# Shaping a two-helix minibinder against a phage endonuclease

A methionine projects from a target helix at the middle of this site, offering a flexible, nonpolar side chain for a binder to surround. The target is a putative DNA endonuclease VII from Autographiviridae, and the binder has 64 residues.

Target sequence: MSKPLQRIPRSQLLAVTMSILAKQGGKCPICCRMINTKVAGRSSDYVADHDHKTGEIRGVLHRSCNAAEGKVANAAGAWGAKSMAYEDIVPFVEGLVTYWKNAEKYGTGMMYPEHKTDEQKKAAASLKRRKAYAANKAKQKVKDNASKR

Starting binder: QPLTREENEAIRDLIRQLEIAIKLLGRQMAEAKKNGDSREVYEALKAFSEENKRDVVELRRQRQ

Predicted structure:
């Protein structure tokens, strides 16, 4: 039987948050990088994350990692799993990660017909800039000729 | 495992925050005693304070 959760007053949130972060080794559990605690409060770079069903504080995350988790879960649920239940989202995200890691396995050796290489993109952008410059210069010449007198 | 410079600075800052929290809890404990708050309230504050003190000791061991 699980213990009832302890509700904490706001005045003790600092002590609780920093204790949780200390037990995490000072690291965000998502990205495994150190959390900066120089600035506290609403301007801080961290947040105490909680389970929306139970209210339990789960860990201390970077604000950006917390936001990224929400965006990933929302997109995966809406477009992938077609469910907002974590039981459905987690297998979809696992499949997506597996797909990314196995890119060699899924490689076909064939290039998509409309794909442009970085060199092709650079050449197209350079040509576009040269054409725009020439057109602007031609407009200026016409304007200058019209104002002769 | 030796800490990087960045890791060491972050742990130093975390220790500072814990020390601030310990001071605030100490003031809350003194206020609870002055106000005649229940033993349960006082002991809860004390437990949080002792937990933070243990956290500081452990983090200091990690810094080298």
């Amino acid at each position: 039987m699980s213990k009832p959760l302890q509700r904490i007053p706001r005045s003790q949130l600092l002590a609780v948050t920093m204790s949780i972060l200390a037990k995490q080794g000072g690291k965000c559990p998502i990205c495994c990088r150190m959390i900066n605690t120089k600035v506290a409060g609403r301007s801080s770079d961290y947040v105490a994350d909680h389970d929306h069903k139970t209210g339990e504080i789960r860990g201390v995350l970077h604000r950006s990692c917390n936001a990224a988790e929400g965006k990933v879960a929302n997109a995966a649920g809406a477009w992938g799993a077609k469910s907002m239940a974590y039981e459905d989202i987690v297998p979809f995200v696992e499949g997506l990660v597996t797909y990314w890691k196995n890119a060699e396995k899924y490689g076909t050796g064939m290039m998509y017909p409309e794909h442009k290489t970085d060199e092709q993109k650079k050449a197209a952008a350079s040509l576009k800039r040269r054409k725009a410059y020439a057109a602007n210069k031609a407009k200026q010449k016409v304007k200058d000729n019209a104002s002769k007198r | 495992q030796p800490l990087t410079r960045e890791e060491n600075e972050a742990i130093r800052d975390l220790i500072r925050q814990l020390e601030i929290a310990i001071k605030l809890l100490g003031r809350q404990m003194a206020e609870a005693k002055k106000n005649g708050d229940s033993r349960e309230v006082y002991e809860a504050l004390k437990a949080f304070s002792e937990e933070n003190k243990r956290d500081v000791v452990e983090l200091r061991r990690q810094r080298q």

Every structure and every effect on binding described here comes from computation, with no experiment behind it. Each step mutates the parent, the best design so far, and only an improvement replaces it. Residues belong to the binder unless marked as the target's.

## E7Q, F48N and D55L

E7 forms a salt bridge with target K27, F48 covers target I8, Q12 and V16, and D55 bonds to target S19 and K23. I need a binder at least as good as the start. Does this variant clear that bar?

Yes, it is predicted to surpass it, and becomes the parent. Q7 loses its salt bridge, N48 hydrogen-bonds to target Q12 and S19, and L55 lies against target S19, A22 and K23. The new bonds and packing may outweigh the lost charge pairs, though no mutation can be credited alone.

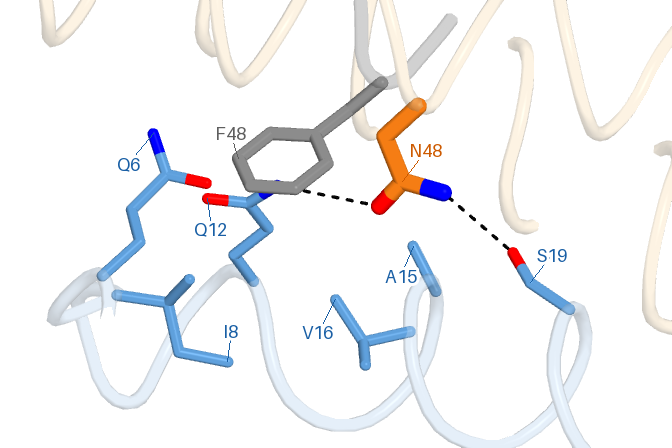
F48N near target Q12, A15 and S19, with the old side chain gray, the new one orange and target residues blue. In every panel, a dashed line is a polar contact in that particular model; the text goes by what most predictions agree on, which may be fewer bonds.

## E40K and E51F

E40 has no lasting contact with the target, while E51 pairs with target K23. The variant with E40K and E51F binds about as well as the parent: true or false?

False; predicted binding is far worse, and the binder cannot be placed reliably. Phenylalanine cannot balance a lysine's charge, a loss that may matter more with D55 already gone.

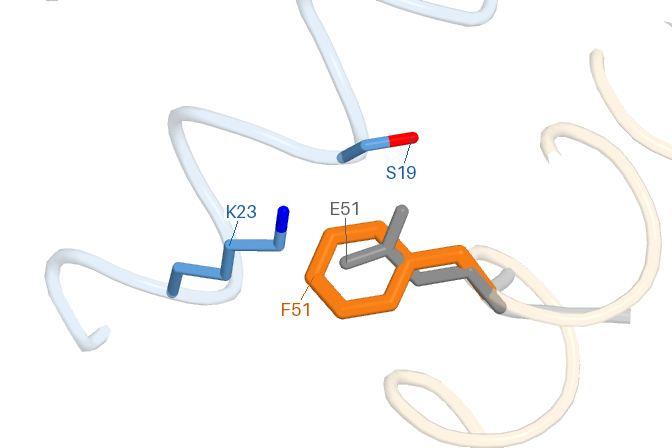
E51F laid onto the parent's pose, beside target S19 and K23.

## Q17G and L59F

Q17 rests on target M18 and hydrogen-bonds to the backbone of target T37, while L59 grazes target A22. How do Q17G and L59F affect recognition of the target?

Predicted recognition suffers badly, and no dependable arrangement emerges. Glycine removes the bonding side chain and tends to destabilize helices, while phenylalanine may crowd the edge of the site.

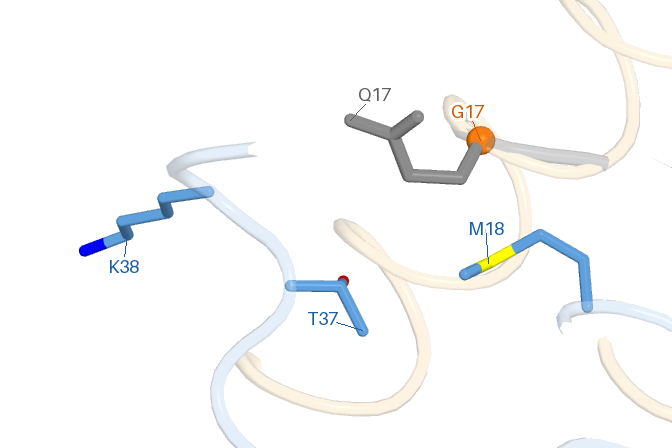
Q17G superimposed on the parent's pose, with target M18, T37 and K38.

## I11L, R12W and L45S

I11 touches target M34, R12 sits near the like charge of target K38, and L45 leans on target Q12. Does binding get better or worse when they change together?

Much worse, the model predicts. L11 still meets target M34, W12 finds no stable partner, and S45 hydrogen-bonds to target Q12. Packing on target S11 and A15 is reduced elsewhere, but these shifts hardly explain so large a drop.

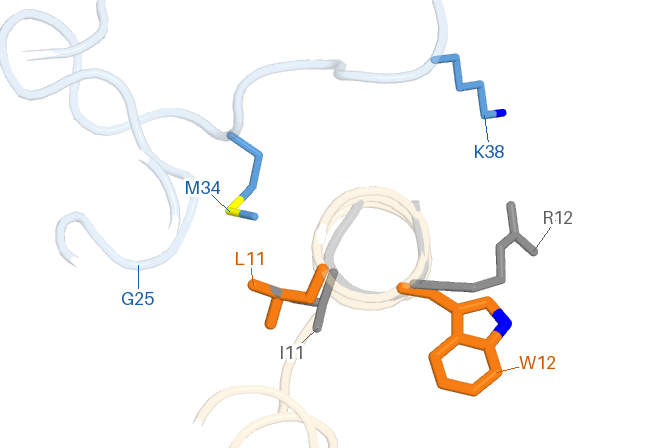
I11L and R12W with target G25, M34 and K38.

## D13T, L14F and L45H

D13 lies against target K38, L14 against target L21 and A22, and L45 against target Q12. In the model, do these mutations tighten or loosen the complex?

They loosen it greatly, leaving the binder's position uncertain. A rigid ring may not fit where L14 nestles, and threonine gives up a negative charge beside a lysine.

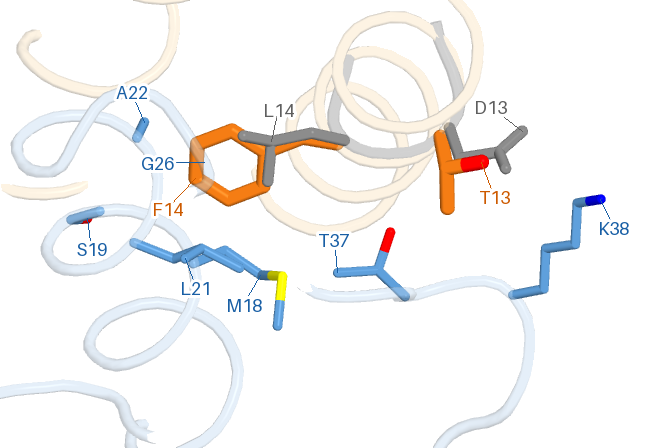
L14F and D13T laid onto the parent's pose, near target L21, A22 and K38.

## A10F, I11T and A44H

A10 and I11 both contact target M34, while A44 only brushes target Q6 and Q12. Is a variant with A10F, I11T and A44H at least as good as the parent?

No, its predicted binding falls far short, with no trustworthy placement. Added bulk at position 10 and a hydroxyl at position 11 could each spoil the nonpolar fit around the methionine.

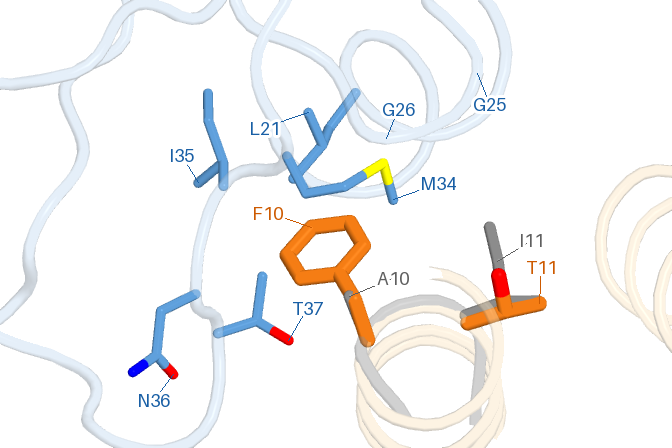
A10F and I11T overlaid on the parent's pose, around target M34 and I35.

## A10D, L14E and N48F

A10 meets target M34, L14 meets target L21 and A22, and N48 hydrogen-bonds to target Q12 and S19. Is it true that these mutations leave binding about the same?

No; computed binding is far weaker, and the interface is unresolved. Burying carboxylates against nonpolar side chains is a likely cost, since they must shed water. The effect of restoring F48 cannot be separated out.

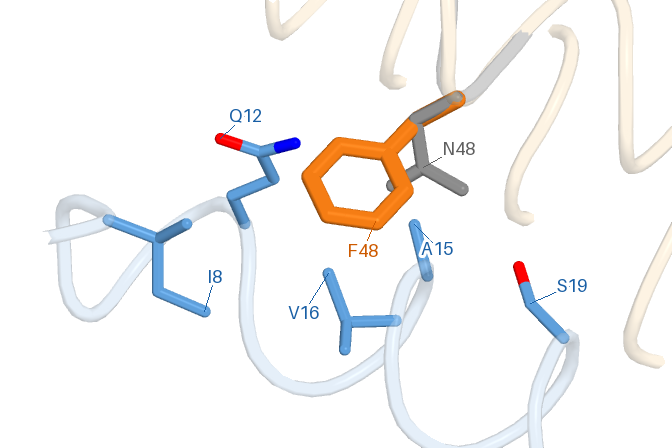
N48F laid onto the parent's pose, with target Q12, V16 and S19.

## Q7V, A10I and A21Y

Q7 and A10 rest on target M34, and A21 faces target A15. What happens to recognition with Q7V, A10I and A21Y?

It suffers sharply in the prediction, which yields no convincing complex. Valine and isoleucine branch next to the backbone and suit helices less well than alanine does, and tyrosine may be too large for position 21.

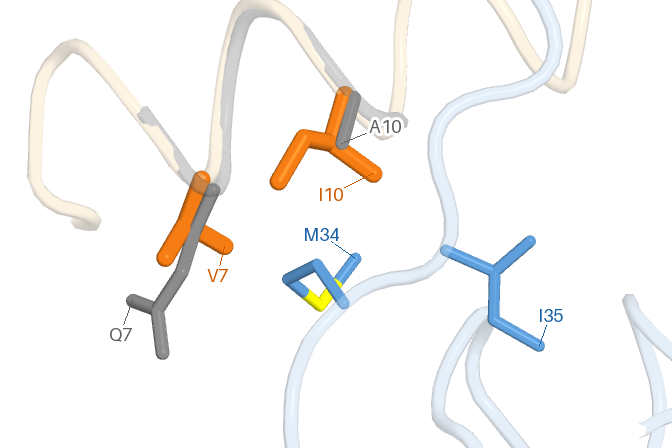
A10I and Q7V superimposed on the parent's pose, beside target M34 and I35.

## Q7E and N48L

Q7 touches target M34, while N48 bonds to target Q12 and S19 and contacts target A15. Is binding better or worse with Q7E and N48L?

Better, by prediction, and both mutations carry forward. E7 keeps the methionine contact without regaining its salt bridge. L48 spreads across target Q12, A15 and V16; elsewhere, L14 reaches target M18 and A21 reaches target L14. Leucine plausibly suits its partly nonpolar patch better than asparagine, although E7 may contribute.

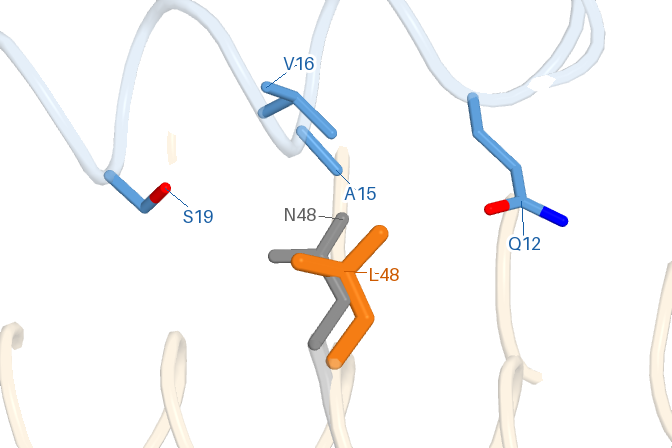
N48L with target Q12, A15, V16 and S19.

## A10D, K23A and E51Y

A10 sits on target M34, the binder's K23 has no persistent target partner, and E51 forms a salt bridge with the target's K23. Do these mutations tighten or loosen the modelled complex?

They loosen it severely, and its geometry becomes doubtful. The likely trouble is charge added beside a methionine and removed beside a lysine.

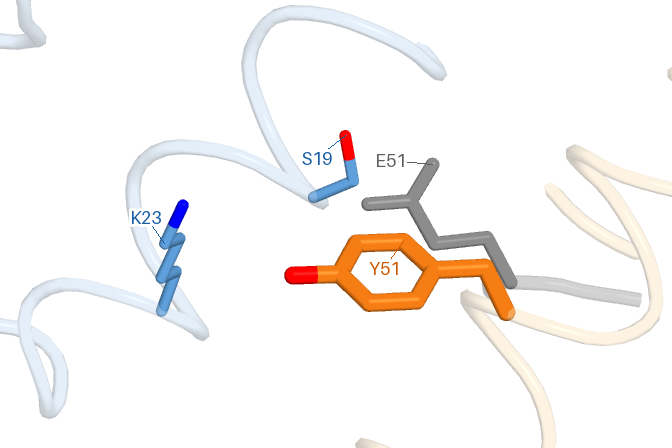
E51Y beside target S19 and K23.

## A10D, Q17E and E51Q

A10 contacts target M34, Q17 bonds to the backbone of target T37, and E51 pairs with target K23. Can a variant with A10D, Q17E and E51Q match the parent?

No, it is expected to bind far less well, and its contacts cannot be assigned. Besides the possible cost of D10, similar shapes hide different chemistry: glutamate lacks glutamine's hydrogen-bond donor, and glutamine cannot form a salt bridge.

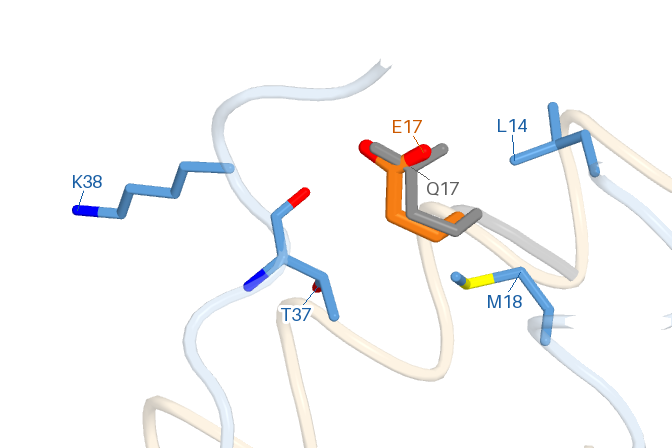
Q17E near target M18, T37 and K38.

## L45F, L48F and L55I

These leucines of the second helix track the target helix, with L45 on target Q12, L48 around target A15 and L55 around target A22. The variant and parent bind about equally: true or false?

False; the variant is computed to bind far worse, with no settled orientation. All the replacements are hydrophobic, so shape is the probable issue, whether larger rings or branching nearer the backbone.

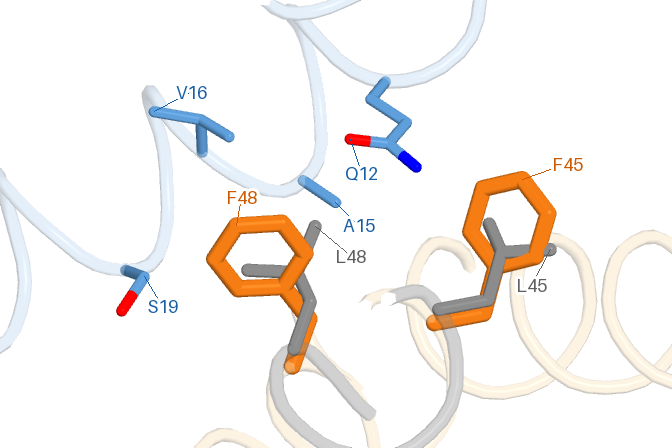
L48F and L45F with target Q12, A15 and V16.

## Q28N, L55S and L59I

Q28 hydrogen-bonds to the backbone of target S11, L55 covers target S19, A22 and K23, and L59 skims target A22. How does recognition respond to these mutations?

Modelled recognition deteriorates greatly. N28 scarcely reaches target S11, S55 and I59 only graze target A22, and L14 loses target M18 and A22. The shorter side chains at 28 and 55 seem unable to span the gap.

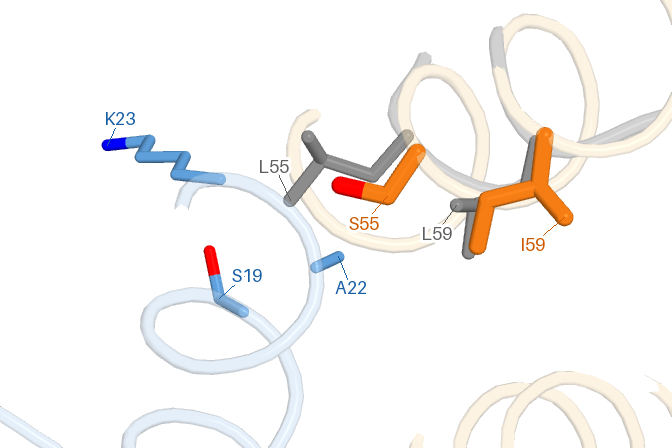
L55S and L59I beside target S19, A22 and K23.

## L14K, I20L and Q28M

L14 sits among target M18, L21 and A22, I20 lightly touches target L14, and Q28 bonds to target S11. Does binding improve or worsen with L14K, I20L and Q28M?

It is predicted to worsen greatly, with no clear binding mode. Lysine's charge in a nonpolar hollow is the likeliest cause, though methionine also forfeits the hydrogen bond at 28.

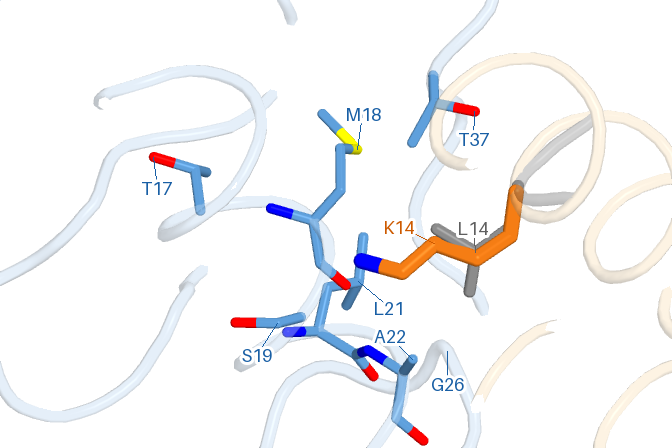
L14K laid onto the parent's pose, among target M18, L21 and A22.

## L18S, A47M and L55V

L18 presses on target M18, A47 makes no consistent contact, and L55 spans target S19, A22 and K23. Is the modelled complex tighter or looser after these mutations?

It is much looser. S18 hardly meets the methionine, M47 stays unengaged, and V55 retains only target A22. New hydrogen bonds from D13 to target T37 and from E51 to target S19 apparently cannot repay the lost packing.

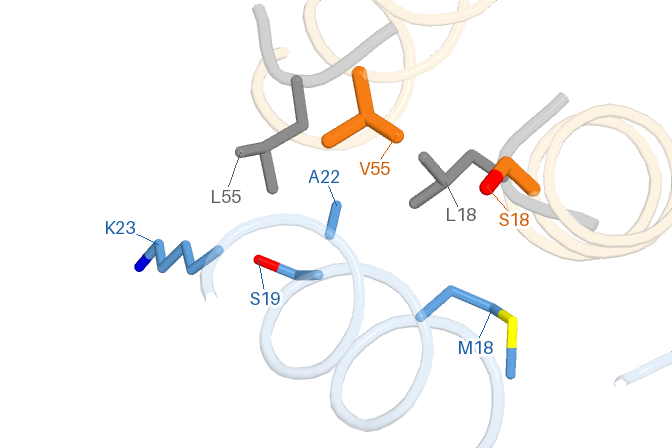
L55V and L18S with target M18, S19, A22 and K23.

## A21L, L24I and L55D

A21 contacts target L14 and A15, L24 brushes target L14, and L55 lies over target S19, A22 and K23. Does a variant with A21L, L24I and L55D reach the parent's standard?

Yes, its predicted binding is better, and it becomes the parent. L21 extends to target M18, while I24 makes no lasting contact. D55 recovers its hydrogen bond to target S19 and salt bridge with target K23, and E7 again pairs with target K27. Fuller packing and restored charge pairs may both help, despite Q28 losing its hydrogen bond.

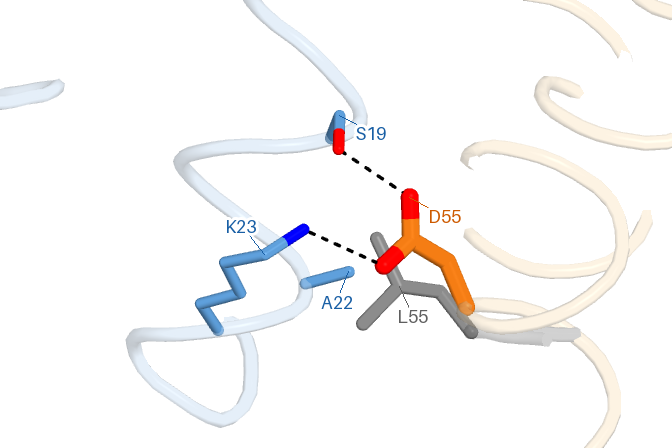
L55D beside target S19, A22 and K23.

## R12Y, L18H and N52Y

R12 lies near target K38, L18 rests on target M18, and N52 just reaches target A15 and S19. Is it true that this variant binds about as well as its parent?

No; it is predicted to bind far worse and has no reliable placement. Any relief of charge repulsion at 12 is probably outweighed by polar histidine against the methionine, or by tyrosine crowding the target helix.

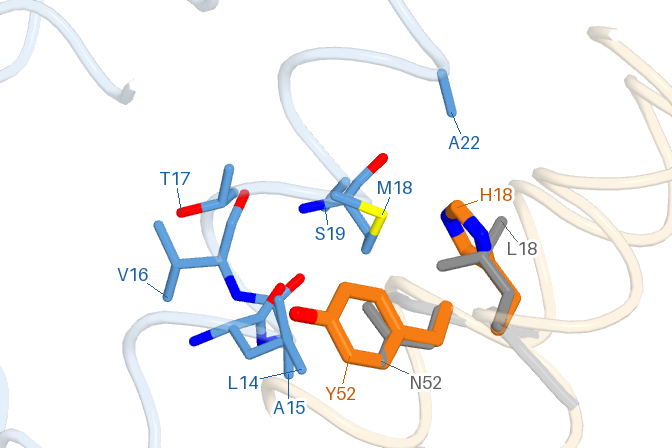
L18H and N52Y overlaid on the parent's pose, near target A15, M18 and S19.

## L18E, L45F and N52H

L18 contacts target M18, L45 contacts target Q12, and N52 skirts target A15 and S19. What do L18E, L45F and N52H do to recognition?

Computed recognition suffers heavily, leaving the contacts undefined. Glutamate, like serine and histidine earlier, puts polarity where leucine covered the methionine. That pattern suggests position 18 needs a nonpolar side chain, though other mutations accompany each case.

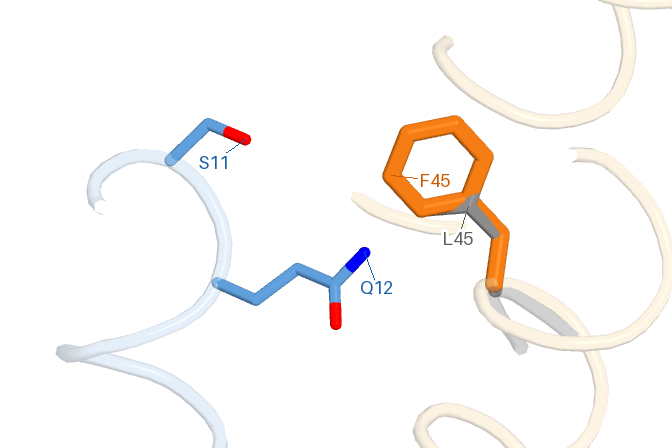
L45F laid onto the parent's pose, beside target S11 and Q12.

## R16E and D55V

R16 has no regular target partner, while D55 bonds to target S19 and K23. Does binding get worse or better with R16E and D55V?

Far worse, according to the model. E16 remains unengaged, V55 touches target A22 and K23 without polar bonds, and Q17 loses its bond to target T37. Since leucine was tolerated at 55, lost charge may not be the whole explanation; valine's short, branched shape or the charge reversal at 16 could matter too.

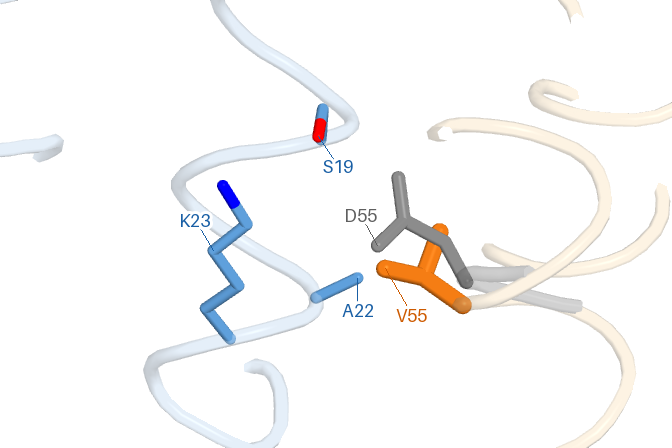
D55V with target S19, A22 and K23.

## The resulting binder and the target's preferences

The best design comes from the step with A21L, L24I and L55D. Positions 7 and 55 have returned to their original residues, so it differs from the start by A21L, L24I and F48L. Its interface is modelled with confidence, and its predicted binding is far better than the start's.

Final binder: QPLTREENEAIRDLIRQLEILIKILGRQMAEAKKNGDSREVYEALKALSEENKRDVVELRRQRQ

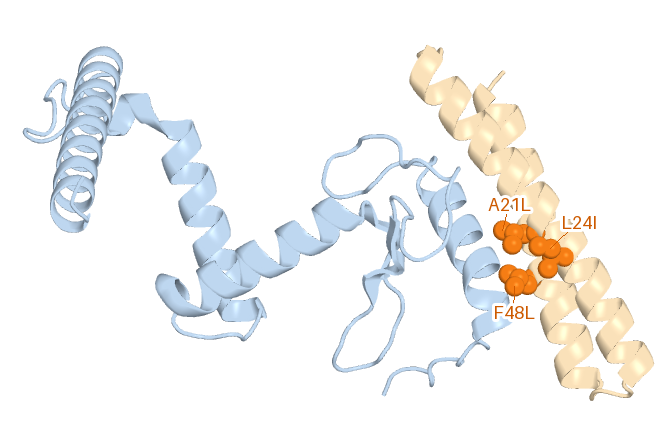
The whole final complex, with the target pale blue, the binder pale orange and side chains that differ from the start as orange spheres.

Because mutations come in groups, preferences at single positions remain inferences. On the first helix, the predictions favor leucines at 14, 18 and 21 around target M18, with small A10 and nonpolar I11 against target M34. Polar partners border this core: E7 for target K27, D13 for target K38, and Q17 for the backbone of target T37.

On the second helix, they favor leucines at 45 and 48 along target Q12 to V16, L59 beside target A22, and acidic E51 and D55 at target K23. Leucine is a workable alternative at 55, whereas serine, valine and isoleucine appear there only in much poorer variants. The predictions disfavor charged or polar side chains at 10, 14 and 18, aromatic rings added to the closely fitting face, and loss of the negative charge at 51.